Side-chain replacements in a nanobody against a DUF1844 protein

The target was a bacterial DUF1844 domain-containing protein.

Target sequence: MSDKQPQMDLFQGLIVSLAAGVMQHLGKTLNPVTNKVEKNLPAAQATIDMLDMLAEKTKGNLSASEEKLLKGVLAELKLNYVETLNEKGASDDEPEAPKADASTESAD

Starting nanobody: QLQLVESGGGLVQAGGSMRLSCAASGSISDKVSGWHRQAPGKQRELVAAIFDEPTKYDDSVKGRFTISRDNTKNTVYLQMNSLKVEDTAVYYCARWAAVVTVTTYWGQGTQVTVSS

Every structure and every effect on binding described here came from computation, and none was measured in an experiment.

The first candidate carried A98L in CDR3 (numbering is sequential along each chain), where Ala98 only grazed the target's Gln45 and Asp49. The replacement was computed to be favorable, and this candidate became the current lead. The nanobody shifted, resting Leu98 against target Lys78 and Tyr81 and bringing its Val102 onto target Leu85. The larger nonpolar side chain probably reached a surface that alanine could not.

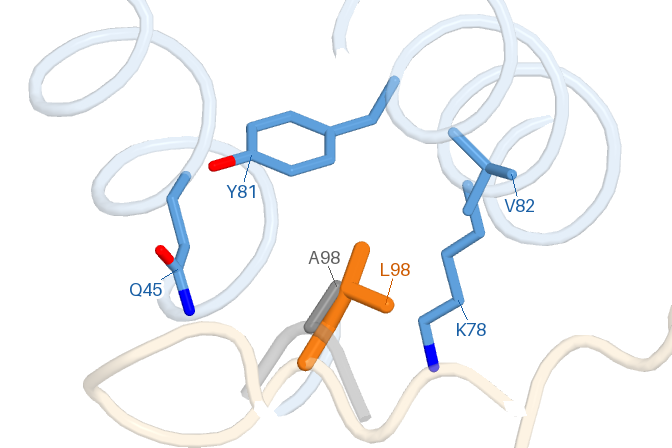
A98L near target Gln45, Lys78, Tyr81 and Val82, with the old binder laid onto the new pose, the old side chain gray, the new one orange and target residues blue. Here and below, any dashes link polar atoms that lie close in one sampled model; some don't hold up in repeat predictions, and the text doesn't count them.

W96S replaced a CDR3 tryptophan that lay against the target's Val82 and Asn86. It was computed to be strongly unfavorable and was dropped. No reliable binding pose emerged, but serine was presumably too small to cover the surface beneath the indole ring.

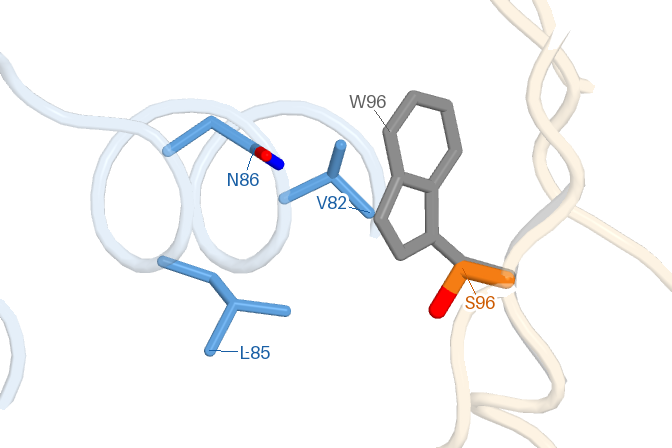
W96S laid onto the earlier design's pose, with target Val82, Leu85 and Asn86.

In CDR2, T55Y changed a threonine that made only marginal contact with target Leu79. The computed effect was very unfavorable, and Thr55 stayed. The candidate could not be placed with confidence, and the old contact did not explain so large a loss. The bulky ring may have been hard to accommodate in this loop.

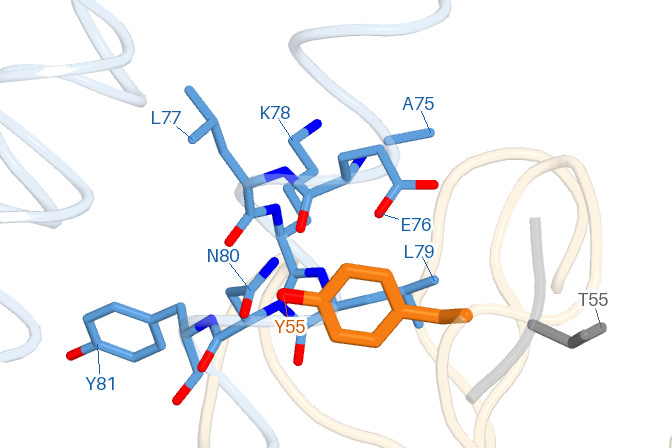
T55Y laid onto the earlier design's pose, beside target residues Ala75 through Tyr81.

W96K put a lysine in place of the tryptophan covering target Val82 and Asn86. Relative to the current lead, it was computed to be unfavorable and was set aside. Its pose was uncertain. Neither a long charged side chain nor a small polar one had matched tryptophan, which suggested that the broad ring mattered.

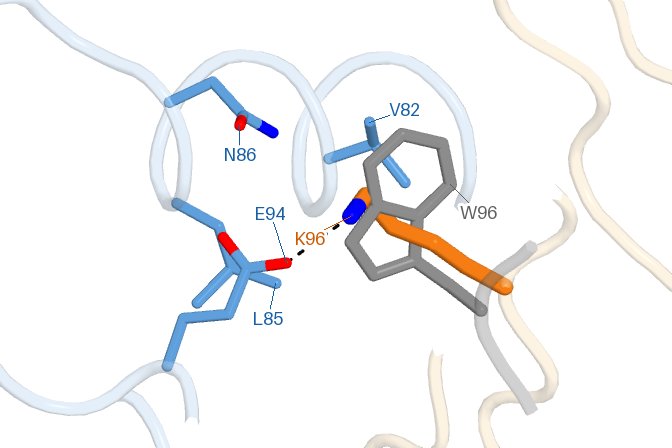
W96K with target Val82, Leu85, Asn86 and Glu94.

The next replacement, V32T, altered a CDR1 valine nestled against the target's Lys78 and Val82. This was computed to be highly unfavorable, so valine was retained. No dependable pose was found. Threonine has nearly the shape of valine, with a hydroxyl replacing one methyl, so the likely cost was burying a polar group in a nonpolar contact.

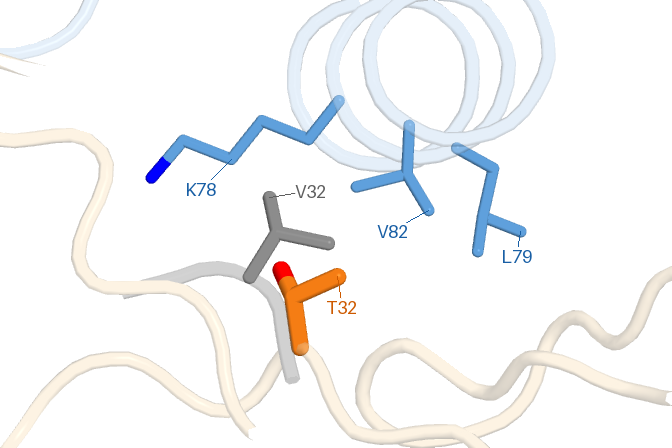
V32T with target Lys78, Leu79 and Val82.

K56M changed a CDR2 lysine that, in the current lead, touched target Leu79, Asn80 and Glu83 and formed a salt bridge with that glutamate. The candidate was computed to be strongly unfavorable and went no further. Its contacts could not be assigned reliably. Methionine offers a similarly long, flexible chain without the charge, pointing to the salt bridge as the probable loss.

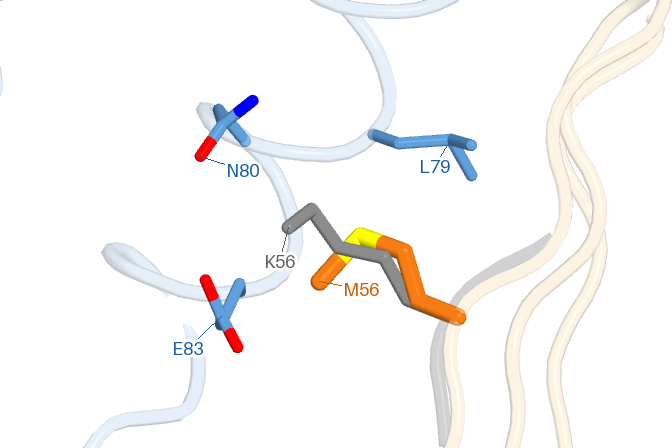
K56M laid onto the earlier design's pose, with target Leu79, Asn80 and Glu83.

With V99K, a lysine replaced a CDR3 valine that just brushed target Gln45. Computed to be favorable, it joined A98L in the current lead. Lys99 itself made only glancing contact with target Gln45 and Asp49. As the pose adjusted, the nanobody's Lys56 gained a hydrogen bond to target Asn80 but approached the like-charged target Lys28, and its Val102 left target Leu85. Attraction between Lys99 and the acidic Asp49 may have helped, although these mixed changes gave no clear explanation.

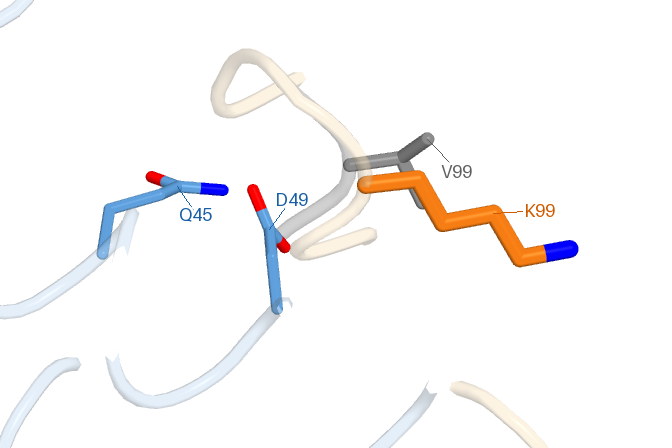
V99K with target Gln45 and Asp49.

K56Y exchanged the lysine that now lay on target Leu79, hydrogen-bonded to Asn80 and paired with Glu83, close to Lys28. The exchange was computed to be unfavorable, and the current lead stood. In a shifted pose, Tyr56 still leaned on target Leu79 and Glu83 but made neither polar interaction. Together with the methionine result, this suggested that packing could not substitute for the positive charge.

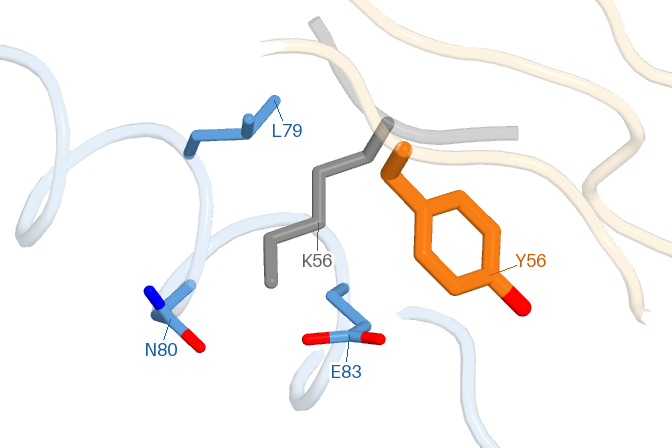
K56Y with target Leu79, Asn80 and Glu83.

L98D placed an aspartate where leucine met the target's Lys78 and Tyr81. Its effect was computed to be severely unfavorable, and Leu98 was kept. The nanobody moved, leaving Asp98 in faint contact with target Asp52 and Lys78, and the backbone of its Val100 lost a hydrogen bond to target Asp49. A short, charged side chain probably gave up the nonpolar packing and may also have been repelled by the target's aspartates.

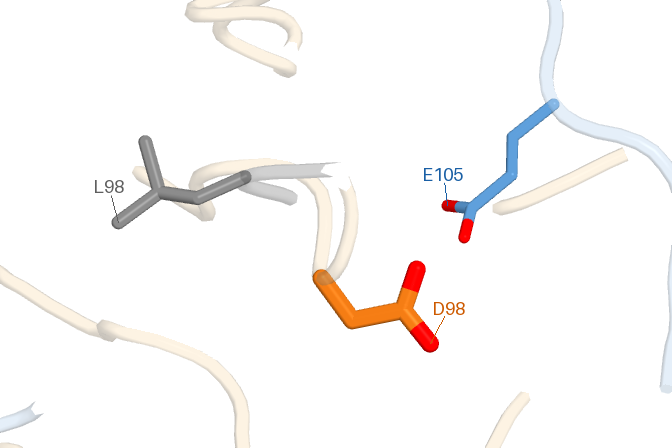
L98D with target Glu105, the old binder laid onto the new pose.

Another candidate, K99G, removed the side chain that skimmed target Gln45 and Asp49. It was computed to be unfavorable and was not carried forward. Gly99 made a backbone hydrogen bond to target Gln45, but in the altered pose the bond from the nanobody's Val100 to target Asp49 disappeared. Loss of the charge, a more flexible loop, or both could have been responsible.

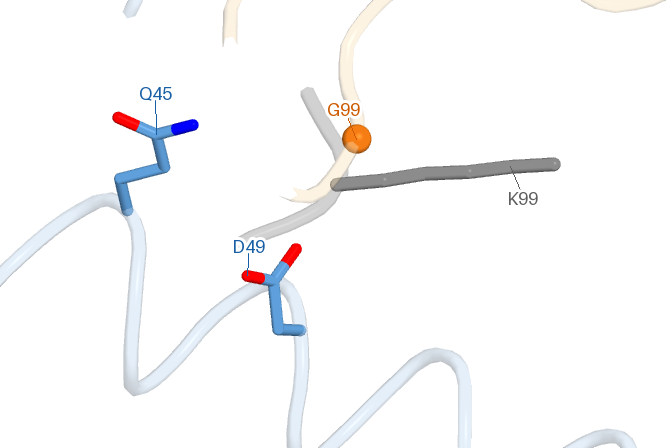
K99G with target Gln45 and Asp49.

V100L enlarged the CDR3 residue whose backbone bonded to target Asp49. The result was computed to be about neutral, leaving the current lead unchanged. Leu100 kept that hydrogen bond despite some movement of the nanobody. Because the contact ran through the main chain, the choice between these two side chains probably mattered little.

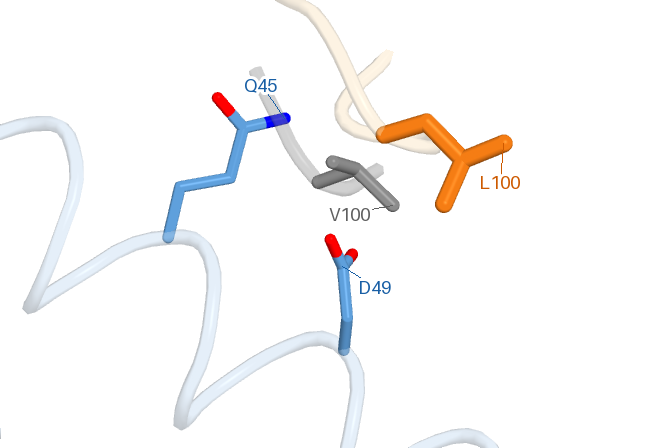
V100L with target Gln45 and Asp49.

L98I swapped the leucine on target Lys78 and Tyr81 for its isomer. Predicted binding was essentially unchanged, and leucine remained. With the pose shifted, Ile98 held both contacts and added target Ile48, while the backbone of the nanobody's Lys99 bonded to target Gln45. Either branched hydrophobic residue seemed to fill the site, and the extra contacts brought no evident advantage.

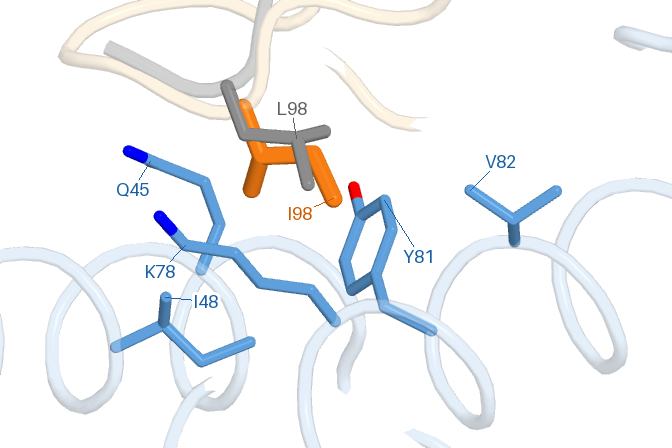
L98I with target Gln45, Ile48, Lys78, Tyr81 and Val82.

In P54K, lysine replaced a CDR2 proline that sat against the target's Ala75, Glu76 and Leu79. This candidate was computed to be favorable and took over as the current lead. Lys54 lay along target Gly72, Ala75 and Glu76. The accompanying shift moved the nanobody's Lys56 away from target Lys28 and turned its hydrogen bond with target Asn80 into a packing contact. Longer reach along the helix, a positive charge near Glu76 and reduced repulsion could all have contributed, though Lys54 formed no salt bridge.

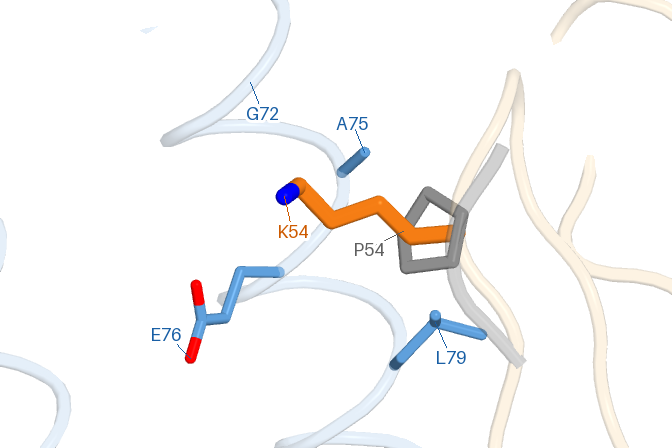
P54K with target Gly72, Ala75, Glu76 and Leu79.

T101Q lengthened a CDR3 residue that scarcely reached target Gln45. It was computed to make little difference and was not adopted. Gln101 remained just as peripheral, which probably explained the tolerance. A salt bridge appeared between the nanobody's Lys56 and target Glu76, without a net predicted benefit.

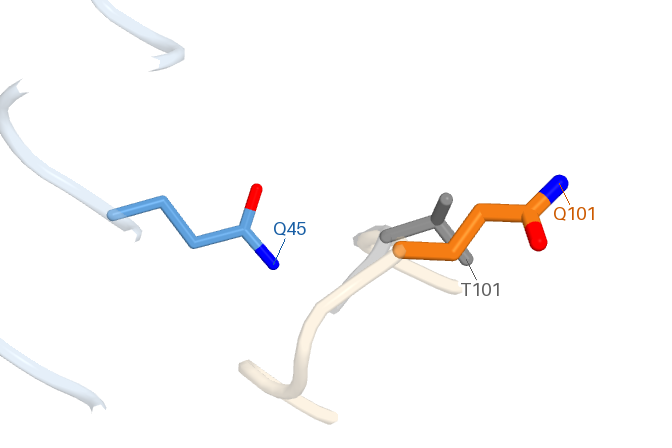
T101Q with target Gln45.

L98G took away the side chain resting on target Lys78 and Tyr81. The replacement was computed to be unfavorable, so the current lead was retained. In the new pose, Gly98 only brushed target Asp49 and Asp52, and the nanobody's own Asp52 lost a salt bridge to target Lys71. Like alanine, glycine apparently lacked the nonpolar bulk that this position called for.

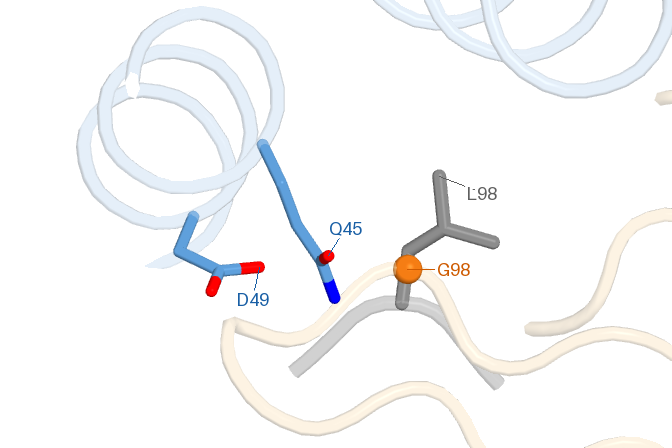
L98G with target Gln45 and Asp49, the old binder laid onto the new pose.

F51N changed a CDR2 phenylalanine that spanned the target's Ala75, Lys78 and Leu79. It was computed to be unfavorable by a wide margin, and Phe51 stayed. Asn51 touched target Ala75 and Leu79 and hydrogen-bonded to the Ala75 backbone, but no longer reached Lys78. The nanobody settled differently, gaining some contacts while its Lys54 left target Gly72 and Ala75 and its Asp52 parted from target Lys71. The new hydrogen bond was probably a poor trade for a large nonpolar ring.

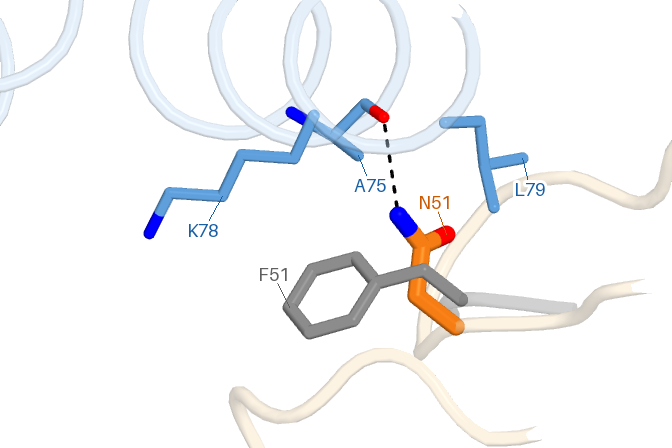
F51N with target Ala75, Lys78 and Leu79, the old binder laid onto the new pose.

The best design overall combined A98L, V99K and P54K. It was computed to be far more favorable than the starting nanobody, and its interface was predicted with moderate confidence.

Final nanobody: QLQLVESGGGLVQAGGSMRLSCAASGSISDKVSGWHRQAPGKQRELVAAIFDEKTKYDDSVKGRFTISRDNTKNTVYLQMNSLKVEDTAVYYCARWALKVTVTTYWGQGTQVTVSS

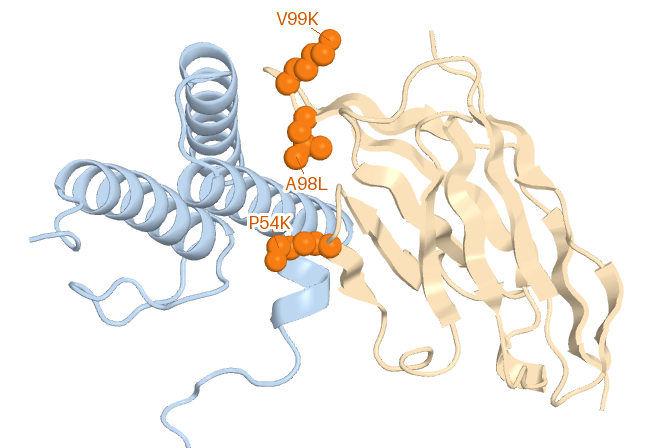
The whole final complex, with the target pale blue, the nanobody pale orange and the side chains that differ from the start as orange spheres.

The predictions favored a binder that covered the target's helical surface from Ala75 to Asn86 with nonpolar side chains. On the nanobody, this meant an aromatic Phe51 over target Ala75, Lys78 and Leu79, a compact Val32 against Lys78 and Val82, a broad Trp96 over Val82 and Asn86, and leucine or isoleucine at position 98 against Lys78 and Tyr81. Around that core, they favored lysines near the target's acidic residues: Lys56 paired with Glu83, Lys54 beside Glu76 and, with a less certain role, Lys99 near Asp49.

Nanobody positions 100 and 101 each tolerated the one replacement tried, probably because the first bonded through its backbone and the second hardly met the target. The predictions argued against small or polar residues in the core, an acid at position 98, an uncharged residue at 56, glycine at 99 and tyrosine at 55.